The autoproteolytic subunit of bacterial DNA polymerase V, an error-prone translesion polymerase, poses a mixed chemical problem. The site combines strands whose backbone offers hydrogen bonds, aromatic side chains that are costly to leave in water, and charged groups that are costly to bury without a partner.

The target sequence was: MIDTYKILLPLYVSPIQAGFPSPADDYIELELNLNEHLIQNPSATFCVKVKGNSMEGANIHAGDILLVDRSKPATSGKVVVAVLNGEFTVKRLLLTEKGTYLVPEHPAYKPIPISEDSEFQIWGVVTYTIHKH

The starting design, a 70-residue minibinder, was: EVEIIIIFLFDDGGELEESFGFIPSSSKEFIEEQIRYVERILERNKDLSKYAKEFLREFISFLKKKLERQ

Predicted starting complex, target first:
């Protein structure tokens, strides 16, 4: 029984982007295993399904699947899945001299300051969004 | 703001594809059923990676705290 299945897909890139000098219009075919490309730390990665619209400015829409990596450090500017006051949320993490904020990417929503009284736990860093058309 | 659907990919080539979630308006009965469901995943899959087991235990803990607040 093979649970890790290799599906190799062609990925065509410009030789300049790949670091090779190129005559015009030549492309290099690379082989891409999506699981290996997308999932750098399988034992630490989980998925969430998005409900809500607070991150549309980051191109994260309701129904999207997010890959979330628990092994990655949650540094300022990362999109994180977190628990805030008993509720799961997806926001951009902002670490400033004045404090920590969870920042929605939508004009209808305001940055959320994290206070000493907040129940706050980062569950992981969002690495990819999978958006079905 | 998010519906949690958890799909694990294990590093030893084994996969556990389970869907379970939490919706903020979930009833007490639904949360209790989700706790039992995740506990069964742990019981039936004793060879899960240490990290996967830790995640599932943290999720059970989250659900139990949520249940106590209802």
């Amino acid at each position: 029984m093979i649970d890790t299945y290799k599906i190799l897909l062609p990925l065509y890139v410009s030789p300049i982007q790949a670091g090779f000098p190129s005559p015009a219009d030549d492309y290099i075919e690379l082989e891409l295993n999506l699981n290996e490309h997308l999932i750098q730390n399988p034992s630490a990665t989980f998925c969430v399904k998005v409900k809500g619209n607070s991150m549309e400015g980051a191109n994260i829409h309701a129904g999207d699947i997010l890959l979330v990596d628990r092994s990655k450090p949650a540094t300022s500017g990362k999109v994180v899945v977190a628990v805030l006051n008993g509720e799961f949320t997806v926001k951009r993490l902002l670490l400033t001299e004045k404090g920590t904020y969870l920042v929605p990417e939508h004009p209808a929503y305001k940055p959320i300051p994290i206070s000493e009284d907040s129940e706050f736990q980062i569950w992981g860093v969002v690495t990819y969004t999978i958006h079905k058309h | 703001e998010v519906e949690i659907i958890i799909i694990f990919l294990f590093d030893d080539g084994g996969e556990l594809e389970e869907s379970f979630g939490f919706i903020p308006s979930s009833s007490k009965e639904f949360i209790e059923e989700q706790i039992r469901y995740v506990e069964r995943i742990l019981e039936r899959n004793k060879d899960l990676s240490k990290y996967a087991k830790e995640f599932l235990r943290e999720f059970i803990s989250f659900l139990k705290k949520k249940l106590e607040r209802q």

Every structure and outcome here reflects a computed view of the interface, not a laboratory measurement.

In the starting model, the binder's first strand paired with the backbone of target Lys49 and Lys51. Its second helix laid Phe55, Phe59 and Phe62 across a patch formed by target Phe46, Phe88 and Trp123. On the same helix, Glu58, Lys66 and Arg69 made salt bridges to target Arg70, Glu87 and Glu119, respectively.

## Variant 1: F22Y

Consider F22Y, in the binder's second strand. Relative to the start, predicted affinity was raised. Phe22 had made no steady contact, whereas Tyr22 grazed target Glu87. Target Ser43 also gained a hydrogen bond from binder Ser49 and lost its packing with binder Tyr51. A hydroxyl may suit this polar margin, although so light a contact is thin evidence. The variant became the running best.

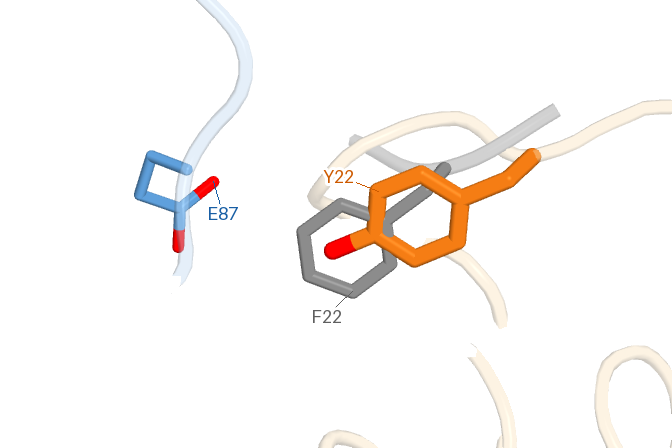
F22Y beside target Glu87, with the old side chain gray, the new one orange and the target residue blue. Here and below, any dashes link polar atoms that lie close in one sampled model; the text counts only contacts that most of the models share.

## Variant 2: L9R

Introduced into the first strand, L9R compromised the predicted affinity. Leu9 had brushed target Pro42, Ser43 and Thr45, while arginine found no steady partner. The hydrogen bond from binder Ser49 disappeared too, and new contacts with target Cys47 and Phe88 apparently did not compensate. Leu9 stayed.

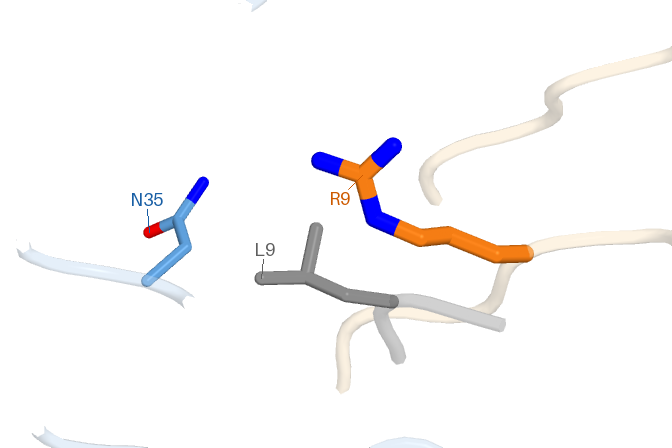
L9R with target Asn35, the old binder laid onto the new pose.

## Variant 3: A52L

The computed verdict on A52L was reduced binding. Ala52, in the second helix, had just reached target Ser43, so a larger side chain may have lacked room. The variant could not be placed reliably on the target, leaving that explanation untested, and it was dropped.

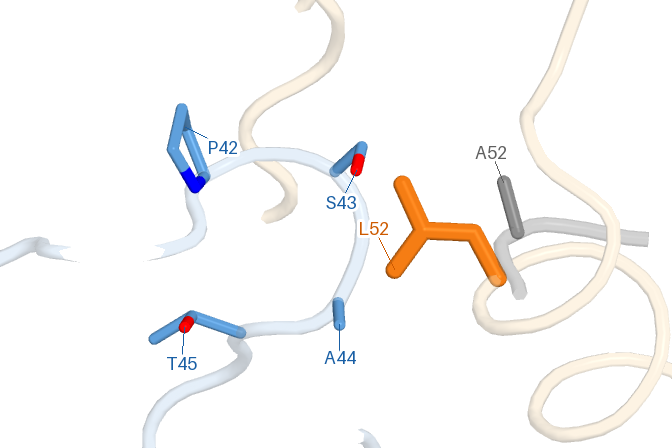
A52L beside target Pro42, Ser43, Ala44 and Thr45.

## Variant 4: F55D/R69L

The F55D/R69L variant was predicted to bind far less tightly than the running best. On the second helix, Phe55 had rested against target Phe46, Arg70 and Trp123, and Arg69 had paired with target Glu119. Aspartate cannot supply an aromatic face, nor leucine a positive charge. With no trustworthy pose, either change could have been responsible, and neither was kept.

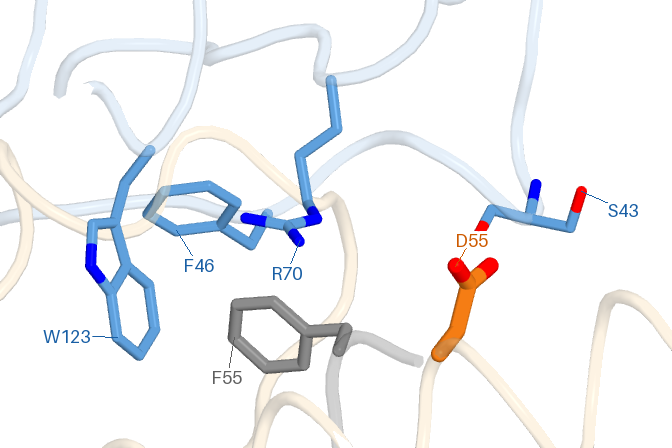
F55D with target Ser43, Phe46, Arg70 and Trp123, the variant laid onto the earlier design's pose.

## Variant 5: I4T/F55Y

In the I4T/F55Y variant, the modelled association was far weaker than in the running best. Again the pose was uncertain. Threonine made the first strand more polar where Ile4 had skimmed target Cys47 and Val48, while Tyr55 may have pushed an unsatisfied hydroxyl into the aromatic patch. The effects could not be separated, and both substitutions were discarded.

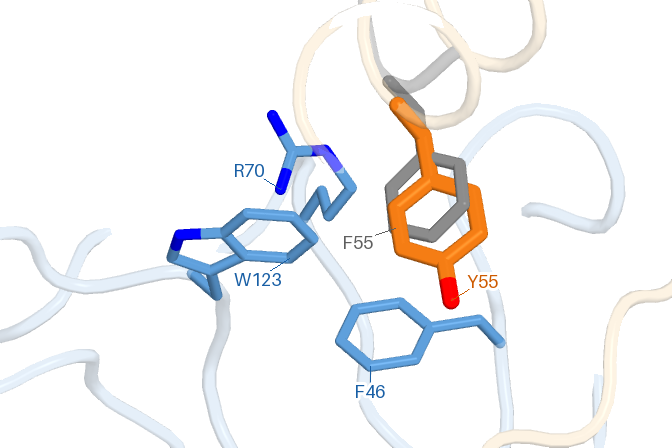
F55Y with target Phe46, Arg70 and Trp123.

## Variant 6: I6E/E17R

Consider I6E/E17R, in the first and second strands. Predicted affinity rose above that of the running best. Local contacts explained little: Glu6 only grazed target Cys47, much as Ile6 had, and position 17 lost a faint contact with target Met1. Elsewhere, binder Tyr22 and Phe59 settled against target Phe88, and binder Arg69 hydrogen-bonded to the backbone of target Asn85, though bonds to target Ser43 and Ser54 were lost. The benefit may have been indirect. Both substitutions were carried forward.

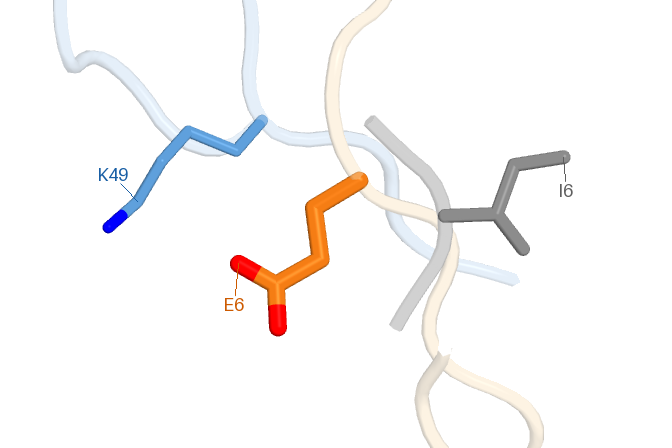
I6E with target Lys49, the old binder laid onto the new pose.

## Variant 7: I5E/G14S

Introduced together, I5E/G14S gave a poorer predicted affinity. Unlike Ile5, which had no steady contact in that model, Glu5 bonded to the backbone of target Lys49 and lay against Lys49 and Lys51. Binder Glu3 also gained a salt bridge to target Lys91. However, binder Phe62 left target Trp123, and loop position 14 no longer brushed target Pro42. Exposed polar contacts may have been worth less than the lost packing. The pair was dropped.

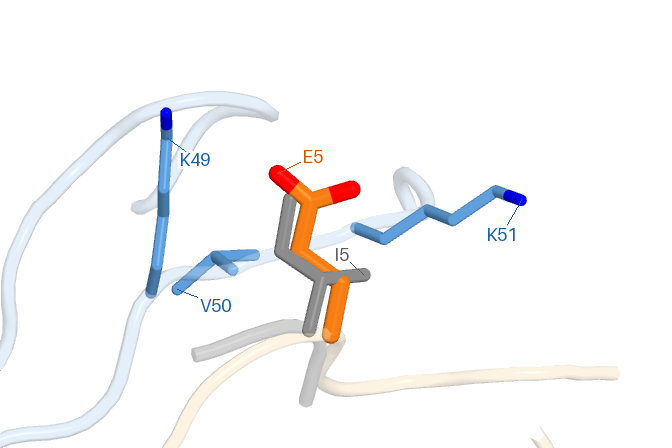
I5E alongside target Lys49, Val50 and Lys51.

## Variant 8: E6R/F55L

The verdict on E6R/F55L was reduced binding in the prediction. Arg6 gained a backbone hydrogen bond to target Cys47, and Leu55 kept the neighbours of Phe55. Yet binder Tyr22 and Phe59 withdrew from target Phe88, and binder Lys66 lost its salt bridge. Leucine may touch the same residues without filling the space as a ring does, although Arg6 could equally have been the cause. Neither was retained.

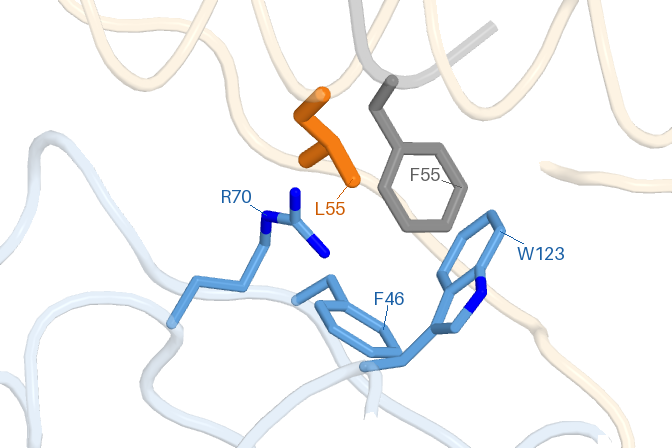
F55L against target Phe46, Arg70 and Trp123.

## Variant 9: E58N/R69Q

Taken as a pair, E58N/R69Q was expected to bind far less tightly than the running best. Both substitutions removed a charge from the second helix. Asn58 still met target Trp123 but lost the salt bridge to target Arg70. Gln69 gave up target Asn85 and scarcely reached target Glu119. The shorter, neutral amides probably could not replace these ion pairs, though their separate costs were unknown. Glu58 and Arg69 stayed.

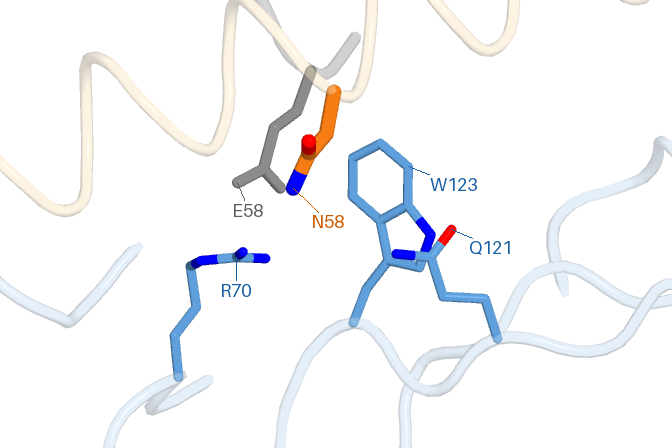
E58N with target Arg70, Gln121 and Trp123.

## Variant 10: E6Y/D12E

In the E6Y/D12E variant, predicted binding was stronger than in the running best. Where Glu6 had hardly touched target Cys47, Tyr6 made a backbone hydrogen bond with it and packed against both Cys47 and Val48. Loop position 12 had no steady contact before or after. Closer strand pairing plausibly outweighed the loss of binder Tyr22 and Phe59 from target Phe88, but the tyrosine was not tested alone. Both substitutions joined the running best.

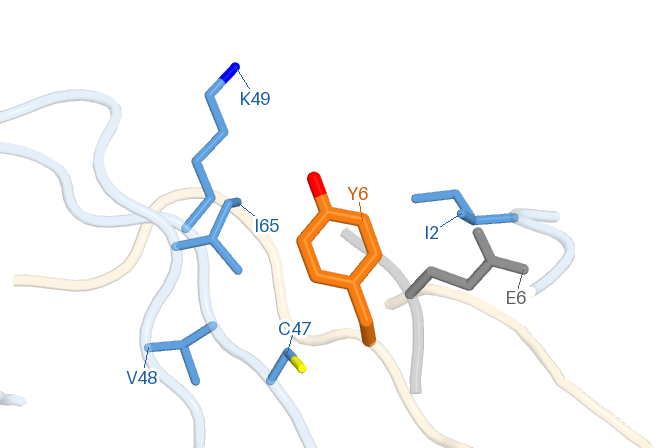
E6Y with target Ile2, Cys47, Val48, Lys49 and Ile65, the old binder laid onto the new pose.

## Variant 11: E1I

Introduced at the start of the first strand, E1I severely compromised the computed affinity. Ile1 kept the backbone hydrogen bond to target Lys51 and added packing there, while binder Tyr6 lost target Val48 and binder Phe59 regained target Phe88. These shifts hardly explained so large a drop. An acid may be preferred near target Lys51 and Lys91, the latter being Glu1's salt-bridge partner in the starting model. Glu1 was retained.

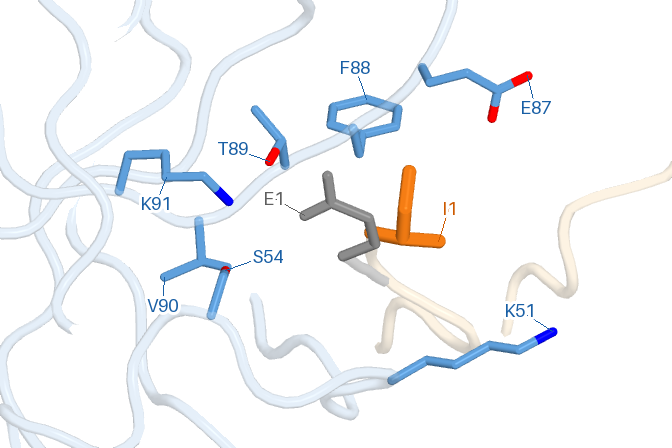
E1I among target residues including Lys51, Ser54 and Lys91.

## Variant 12: E15R

The computed verdict on E15R was improved binding. Neither residue at this loop position made steady contact with the target. Farther off, binder Phe62 exchanged target Trp123 for Gly86, whose backbone also accepted a hydrogen bond from binder Lys66. Reversing a charge in an acidic stretch might have altered the loop or the overall electrostatics, but the contacts did not establish a cause. The substitution was carried forward.

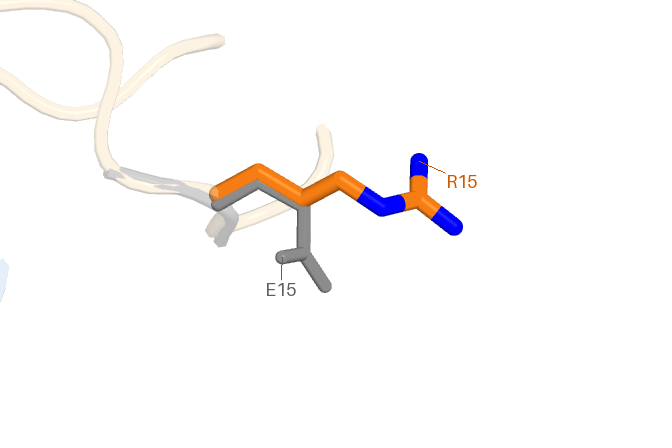
E15R, with no target residue close enough to be drawn.

## Variant 13: F8A/A52S

The F8A/A52S variant was predicted to hold the target less tightly than the running best. Trimming Phe8 removed its packing between the first strand and target Cys47, whereas Ser52 grazed target Ser43 just as alanine had. Binder Tyr6 picked up target Lys49. The missing ring was the more visible loss, although serine also favors helices less than alanine does. Both changes were set aside.

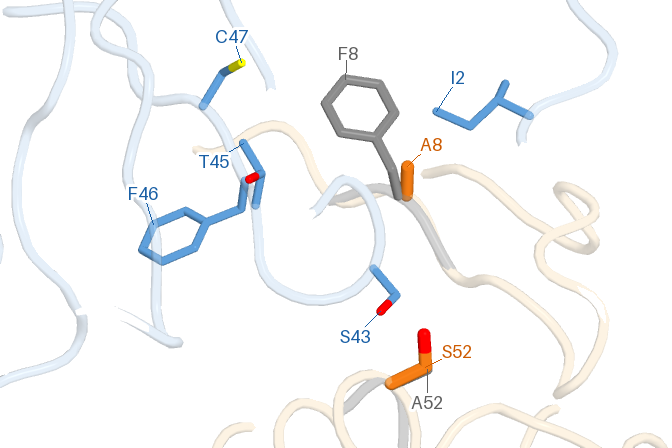
F8A/A52S with target Ile2, Ser43, Thr45, Phe46 and Cys47.

## Variant 14: E3N/F10T

In the E3N/F10T variant, the modelled interaction was weaker than in the running best. Asn3 preserved the backbone hydrogen bond to target Lys49, but both it and binder Glu1 lost their packing with target Lys51. At the strand's other end, Thr10 kept target Ser43 and lost Pro42. Removing an acid beside lysines or a ring beside proline could each have contributed. The running best stood.

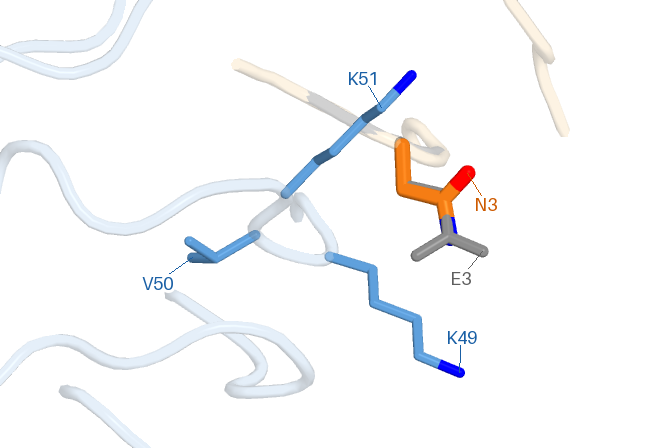
E3N alongside target Lys49, Val50 and Lys51.

## Variant 15: A52I

Consider A52I. Relative to the running best, predicted affinity was greatly lowered. Ile52 made fuller contact with target Ser43 than alanine had, and binder Glu1 regained target Ser54 and Lys91. Target Trp123 lost binder Glu58 but recovered binder Phe62. Added contacts were thus a poor guide. Together with A52L, the result suggested that bulk here disturbs the seating of the helix, perhaps more so with a β-branched residue. Ala52 stayed.

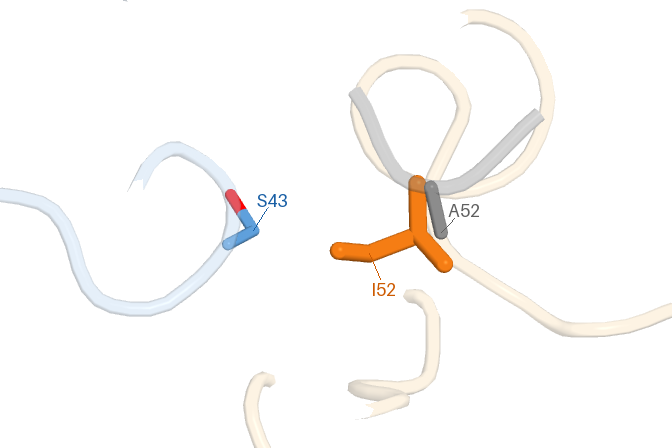
A52I beside target Ser43.

## Variant 16: E1Y/E58Q

Introduced into the binder, E1Y/E58Q gave a much poorer predicted affinity. Tyr1 kept the backbone hydrogen bond to target Lys51 but not the packing. Gln58 still contacted target Gln121 and Trp123, yet offered target Arg70 only a hydrogen bond in place of a salt bridge. Binder Lys66 also lost target Gly86 and Glu87. The result fitted a preference for acids at both positions without isolating either, and neither substitution was kept.

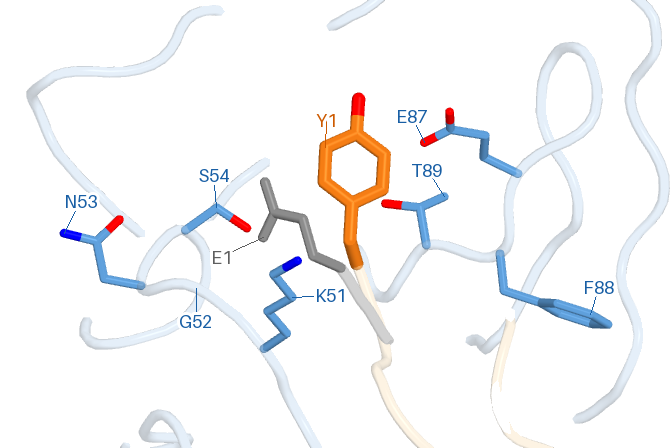
E1Y among target residues including Lys51, Ser54, Glu87 and Phe88.

## The overall best

The best design was variant 12, carrying I6Y/D12E/E15R/E17R/F22Y relative to the start, and it was predicted to bind far better than the starting design. In its confidently modelled interface, the first strand paired with target Cys47, Lys49 and Lys51, while the second helix covered the aromatic patch.

Its sequence was: EVEIIYIFLFDEGGRLRESFGYIPSSSKEFIEEQIRYVERILERNKDLSKYAKEFLREFISFLKKKLERQ

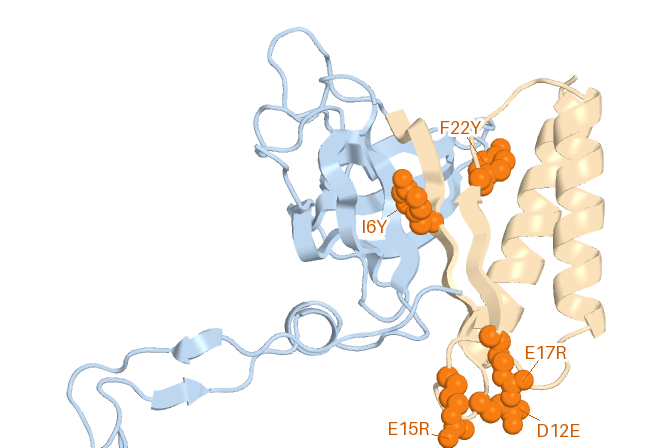
The whole final complex, with the target pale blue, the binder pale orange and the side chains that differ from the start as orange spheres.

## What this target wants

Along the binder's first strand, the predictions favored backbone pairing supported by acids at positions 1 and 3, near the target's lysines. In the best design, Val2 and Ile5 covered target Val48 and Phe88, Tyr6 and Phe8 met target Cys47, and Phe10 lay against target Pro42 and Ser43. Tyrosine was preferred at position 22 of the second strand, and arginine at loop position 15 despite its lack of direct contact.

On the second helix, the predictions favored keeping Phe55, alongside Phe59 and Phe62, over the aromatic patch, with Glu58, Lys66 and Arg69 facing complementary charges. Much of this evidence came from paired substitutions, and positions 59, 62 and 66 were never varied. The changes to avoid, by these predictions, were bulk at position 52, a hydrophobic residue at position 1 and arginine at position 9, and probably also stripping rings from the first strand, replacing Phe55 or neutralizing the helix's salt bridges.